The target is the lipoic acid-binding regulatory protein from Ruminobacter.

Target sequence: MTDNTNAPEKEEPKLEELIQFPAKLTFKFIGNNNDAVEGIIKTFFDEKLAIGSQISEGRKSRTGKYVTFNVSATVNDKETLHRIYNEGAELPHVQHVL

Starting minibinder: SPERHDLTFLTLLETYKNAGVEEKKLEKIIDEAIDEVMSNPEIQKMFEGVKPGSPEEKKQMKNLIAEAVKVAGERLEAYKARLANQ

Predicted complex (target, then binder):
């Protein structure tokens, strides 16, 4: 928290003011292009977060190394939103959540 | 902070949705920005020599996404300006 005090204005003060929970949000999970990553993301939402999700495979990177999954879910509070970004980014084969 | 940057696409999406841009157009502009950045050969060279699964791979992915956020923001602002001028 204190490591990046007064982070750039454009990101920090706006998010929680922009979203009225509960909110249906779509996340993009960028992962390694393998057979396991979609199931890992689905299990994260179904079991760890216990919220329903709809996942569709999006585009692959030019080299085919990465794939984007579009994950839609109704998020009930900002704490769950932060869990999706923080814990989702640490899932095996997941490189980024946006 | 990295967490703040990771939320920037959601902030862009909600900002322009609240400004009246239709959701499908927002998603299309964002998807195209990601595609352009992910497909750029100069950016792909940034991943050469980076070990799969390493912390450096994740850091380079964050840098690549930060670039995509800039592109998406520029396009969303241009689109909003076009709507205001119609």
């Amino acid at each position: 928290m204190t490591d990046n005090t007064n982070a750039p204005e454009k990101e920090e003060p706006k998010l929680e003011e922009l979203i009225q929970f509960p909110a249906k949000l779509t996340f993009k999970f960028i992962g390694n292009n393998n057979d396991a990553v979609e199931g890992i993301i689905k299990t994260f939402f179904d079991e760890k977060l216990a919220i329903g999700s709809q996942i569709s495979e999006g585009r692959k990177s030019r080299t085919g190394k990465y794939v984007t999954f579009n994950v839609s879910a109704t998020v009930n509070d900002k704490e769950t939103l932060h869990r999706i970004y923080n814990e989702g980014a640490e899932l095996p084969h997941v490189q980024h959540v946006l | 902070s990295p967490e703040r940057h990771d939320l920037t696409f959601l902030t862009l999406l909600e900002t322009y949705k609240n400004a009246g841009v239709e959701e499908k157009k927002l998603e299309k502009i964002i998807d195209e920005a990601i595609d352009e950045v992910m497909s750029n050969p100069e950016i792909q060279k940034m991943f050469e020599g980076v070990k799969p699964g390493s912390p450096e791979e994740k850091k380079q992915m964050k840098n690549l996404i930060a670039e995509a956020v800039k592109v998406a923001g520029e396009r969303l602002e241009a689109y909003k300006a076009r709507l205001a001028n119609q």

Every structure and outcome here is a computed prediction, not a measurement.

Q: Binder M61 rests against target I30, Y66 and Q95. How should M61F rank in predicted binding against the starting design, our first parent sequence?

A: About level, so the change is not kept. F61 meets the same residues, suggesting that this patch accepts either hydrophobic side chain.

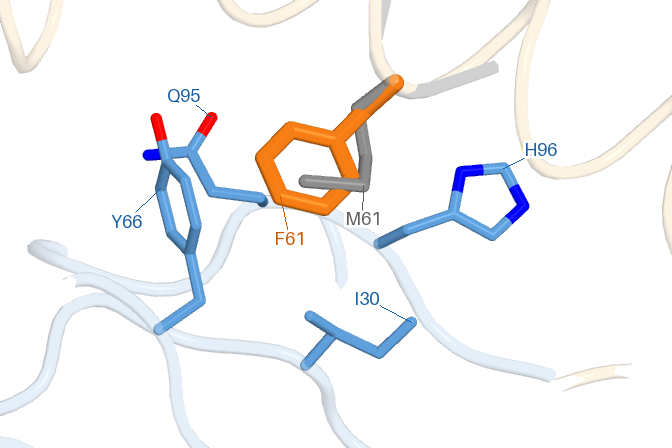
M61F beside target I30, Y66, Q95 and H96, with the old side chain gray, the new one orange and target residues blue. The close-ups each come from a single predicted structure, whose polar contacts are dashed; the discussion ignores those that don't recur across predictions.

Q: Binder L10 nestles among target L15, I19, L25, L81 and Y85, D31 pairs with target K28, and S39 grazes target R62. How is the L10W, D31W, S39V variant expected to bind?

A: More weakly, by prediction, so the parent sequence stays. No reliable bound arrangement emerges. Tryptophan may crowd the pocket at position 10 and cannot form the salt bridge at 31, but the effects are not separated.

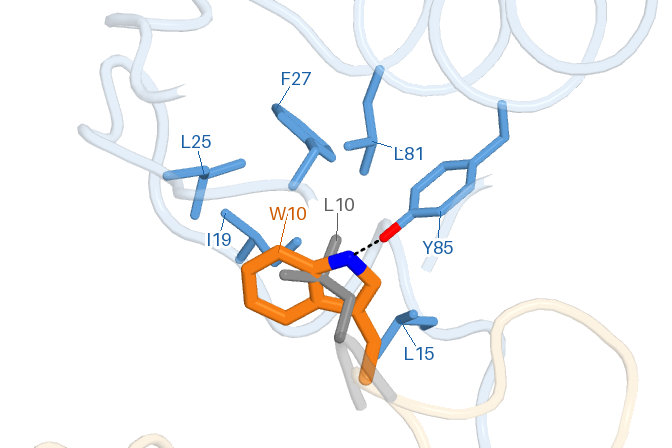
L10W among target L15, I19, L25, F27, L81 and Y85.

Q: Binder L7 touches target L15 and Y85, and K62 lies against target H96. Should I worry about L7Y with K62Q?

A: No, predicted binding hardly moves, and the parent sequence stays. Y7 adds a hydrogen bond to target H82 while Q62 nearly loses H96, so a gain may cancel a loss.

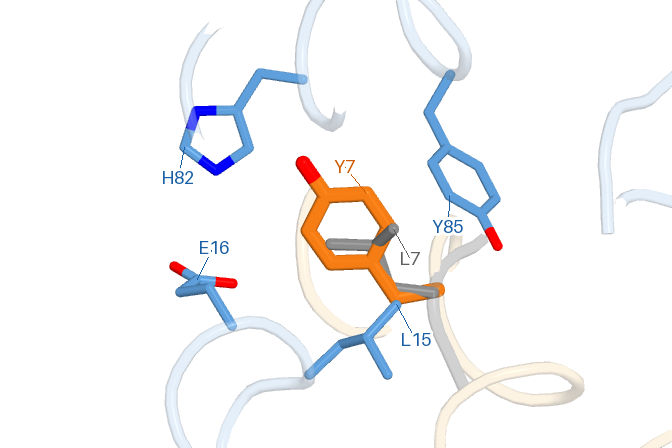
L7Y with target L15, E16, H82 and Y85.

Q: Binder D6 skims target Y85, H96, V97 and L98, and F9 rests on that same leucine. Does D6S with F9Y bind less or more avidly in the prediction?

A: Far more avidly, as modelled, and this becomes the parent sequence. S6 settles against Y85 and hydrogen-bonds to the V97 backbone, while Y9 keeps L98 and reaches target K28. A small, neutral hydroxyl probably fits here better than a carboxylate, which is costly to bury, though either change could supply the gain.

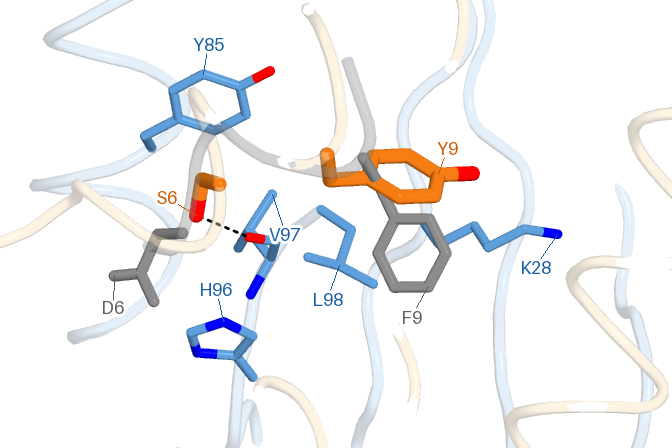
D6S and F9Y with target K28, Y85, H96, V97 and L98.

Q: Binder H5 only brushes target L98. Should H5N go into the affinity-maturation round?

A: Yes; it is predicted to boost binding and joins the parent sequence. N5 lies against target H96 and hydrogen-bonds to it, so the compact amide probably turns a nearly idle position into a useful polar contact.

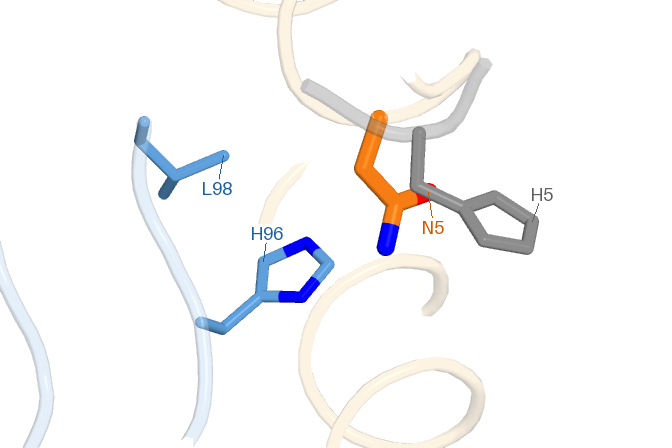
H5N with target H96 and L98.

Q: Binder F47 leans on target Y66, while binder K59 and A78 make no lasting target contact. Where should F47M, K59I and A78E together rank?

A: Above the parent sequence in predicted binding, and all three carry forward. M47 only grazes target K65 and Y66, and the other two remain off the interface. The contacts do not explain the gain.

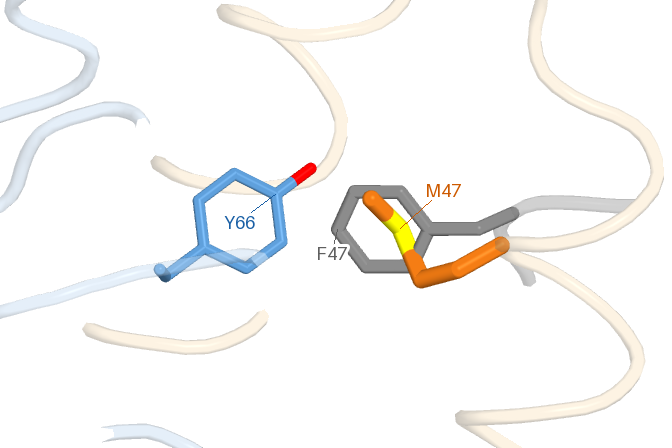
F47M beside target Y66.

Q: Binder Q44 lightly touches target R62 and T63. How does Q44E compare with the parent sequence?

A: It is predicted to bind much the same and is not kept. E44 forms a salt bridge with R62, but binder D31 loses its bridge to target R59, perhaps an even trade.

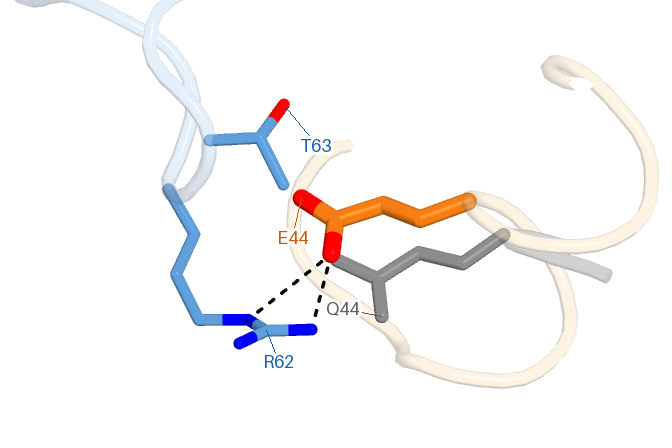
Q44E with target R62 and T63.

Q: Binder T11 sits against target L18. Is T11E cause for concern?

A: No, modelled binding is about unchanged, and the parent sequence stands. E11 keeps L18 and adds target P13, but finds no charged partner, which may be why it offers little.

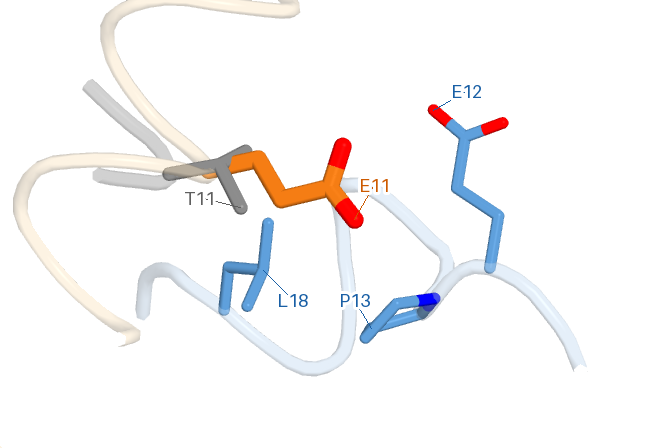
T11E with target E12, P13 and L18.

Q: Binder L7 now rests on target H82 and Y85, and M47 skims target K65 and Y66. Would you predict L7K with M47I to bind less or more avidly?

A: Less avidly is the prediction, and both are dropped. K7 turns toward target K14 and L15 and hydrogen-bonds to the target's P13 backbone, while I47 closes on K65 and Y66. These new contacts may not repay those lost at H82 and Y85, though neither change is tested alone.

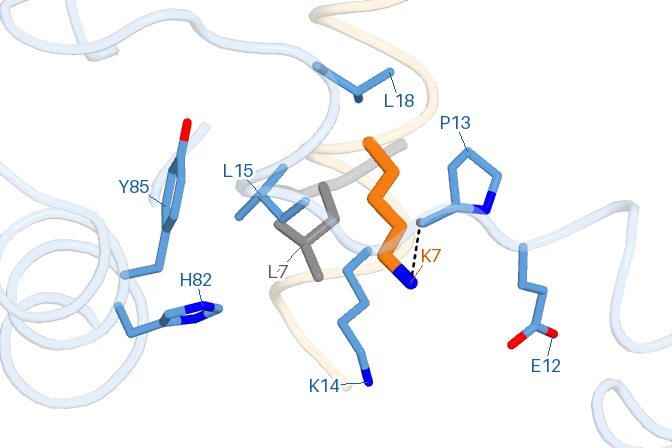
L7K with target P13, K14, L15, H82 and Y85.

Q: Binder L7 contacts target H82 and Y85, E14 touches target I19, and E27 grazes target K28 and N70. Should L7E, E14F and E27Q go forward?

A: They are optional; predicted binding is about the same, and they are left out. F14 reaches target I19 and L25, and Q27 hydrogen-bonds to K28. However, binder E7 and E3 both lose touch with H82 and Y85, possibly offsetting those additions.

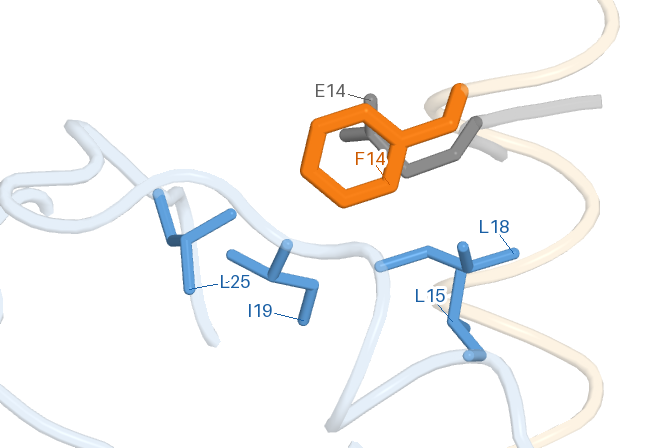
E14F with target L15, L18, I19 and L25.

Q: This step combines L7E and E27Q, from the same starting contacts, with K62A, which trims the binder lysine lying against target H96. How should it rank?

A: Level in predicted binding, so the parent sequence stays. E7 touches target L15, Q27 meets target T26 and hydrogen-bonds to target K28, and A62 scarcely reaches H96. Gains and losses may again balance.

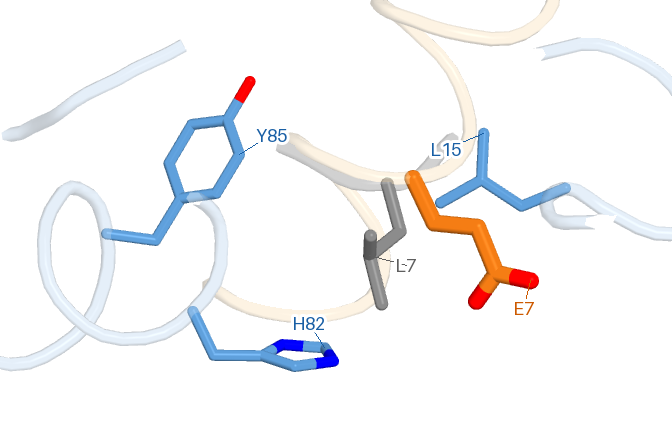
L7E with target L15, H82 and Y85.

Q: Binder K62 still lies against target H96 in the parent sequence. How does K62A alone compare?

A: It is predicted to bind more weakly and is rejected. Alanine seems too short to cover H96, and binder E3 and E14 also lose packing. The earlier replacements of K62 may have been cushioned by their companion changes.

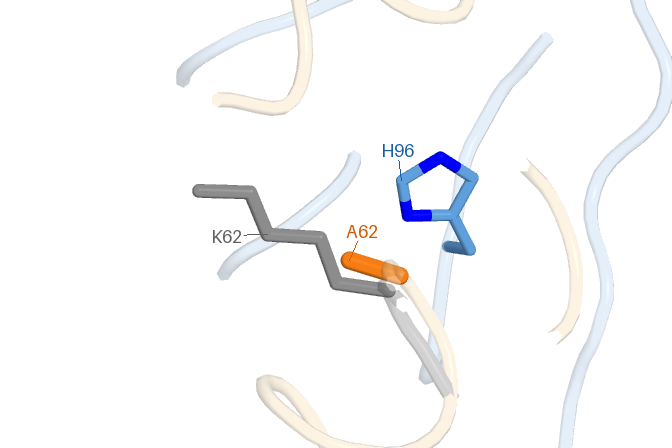
K62A beside target H96.

Q: Binder N5 hydrogen-bonds to target H96, S6 bonds to the target's V97 backbone, and E14 touches target I19. Should I worry about N5H, S6E and E14M together?

A: Yes, binding is predicted to worsen greatly, and none is kept. M14 contacts target L18 and I19, but H5 and E6 make no lasting contact. Undoing the helpful asparagine and returning an acid to position 6 are the likely causes, in unknown proportion.

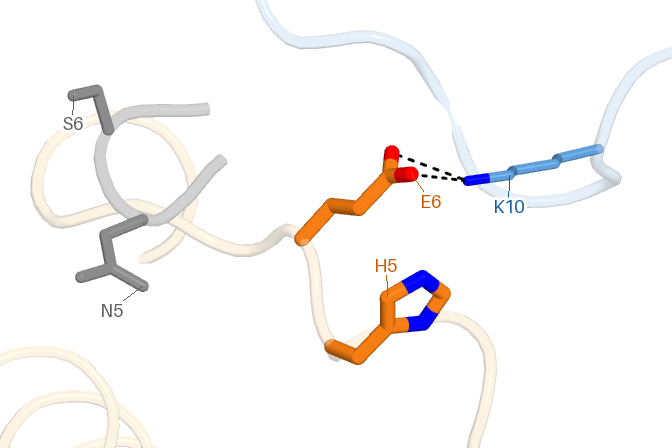
S6E and N5H with target K10, the old binder overlaid on the new pose.

Q: Binder R4 has no stable target contact, E27 skims target K28 and N70, and D31 forms salt bridges with target K28 and R59. Is the R4M, E27K, D31Y variant expected to bind less or more avidly?

A: Far less avidly, as computed, so the parent sequence stays. Y31 lies against K28 without either bridge, and M4 and K27 find no steady partner. Removing two acids and adding a lysine probably suits this positive patch poorly.

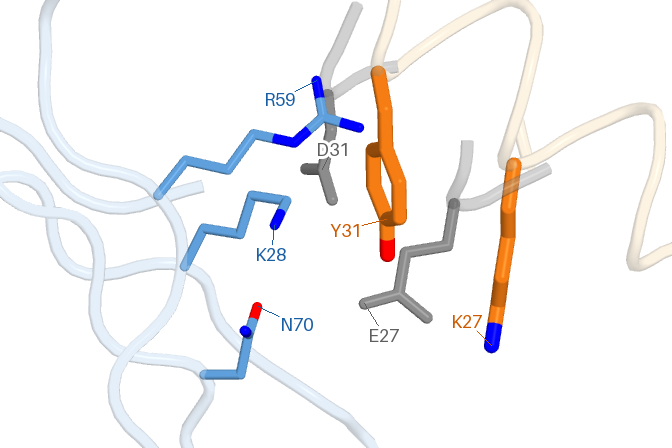
D31Y and E27K with target K28, R59 and N70.

Q: Binder E3 hydrogen-bonds to target H82 and N86, D35 pairs with target R59, and E57 hydrogen-bonds to target Y66. Do E3W, D35E and E57R belong in the maturation round?

A: No; together they are predicted to undermine binding severely and are discarded. The binder cannot be placed with confidence, so its new contacts are unknown. A bulky ring at 3 and a reversed charge at 57 could each disrupt hydrogen bonds.

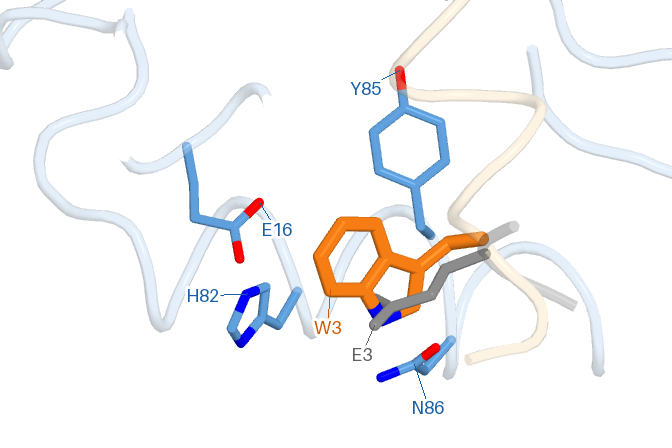
E3W with target E16, H82, Y85 and N86.

Q: Binder Y9 touches target K28 and L98, E27 grazes target K28 and N70, and M61 covers target I30, Y66 and Q95. Where should Y9F, E27F and M61L together rank?

A: About level in predicted binding, and they are not adopted. F9 gives up K28 and L61 gives up I30, while F27 spreads over target T26, K28 and N70, perhaps compensating.

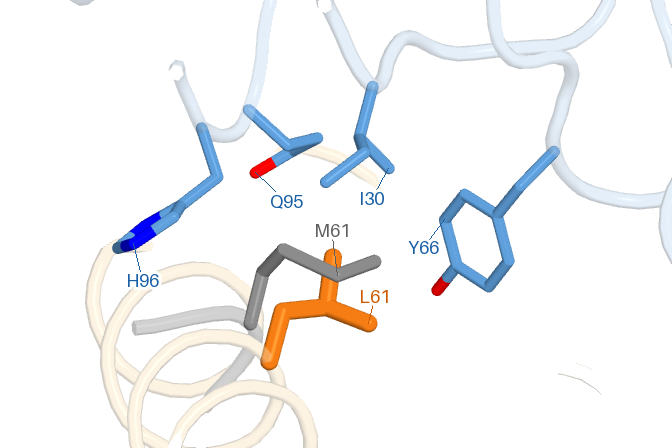
M61L with target I30, Y66, Q95 and H96.

Q: Binder Q44 brushes target R62 and T63, while binder E48 has no lasting target contact. How does Q44E with E48A compare?

A: It is predicted to bind much as the parent sequence does and is not kept. E44 again pairs with R62, and A48 stays off the interface. The bridge may barely repay the cost of drawing its charges away from water.

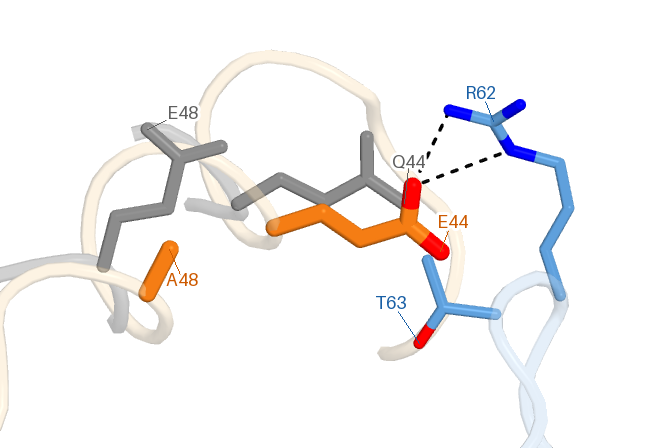
Q44E and E48A with target R62 and T63.

The best design carries H5N, D6S, F9Y, F47M, K59I and A78E, and is predicted to bind far better than the start, with a confidently modelled interface.

Final sequence: SPERNSLTYLTLLETYKNAGVEEKKLEKIIDEAIDEVMSNPEIQKMMEGVKPGSPEEKIQMKNLIAEAVKVAGERLEEYKARLANQ

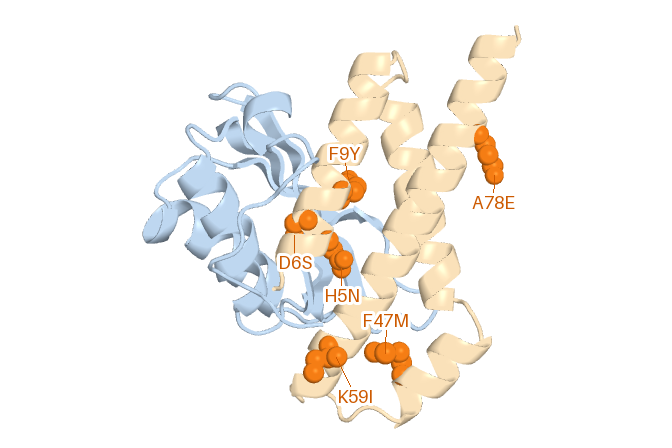
The final complex, with the target pale blue, the binder pale orange and side chains that differ from the start as orange spheres.

On the binder's first helix, the predictions favor asparagine at 5 for target H96 and a small hydroxyl at 6 for the target's V97 backbone, together with an aromatic ring at 9 over target L98. The best design also retains E3 for hydrogen bonds to target H82 and N86, and L10 in the hydrophobic pocket of target L15, I19 and L81.

Elsewhere on the binder, they favor acids at 31 and 35 facing the target's K28 and R59 patch, glutamate at 57 for target Y66, hydrophobic side chains at 61 and 65 near target I30, and lysine's long chain at 62 against target H96. Position 61 appears tolerant, and an added salt bridge from 44 brings no clear benefit.

They argue against alanine alone at 62. Judging only from combined changes, they also discourage an acid at 6, tryptophan at 3 or 10, positive charge at 7, 27 or 57, and an aromatic ring in place of D31.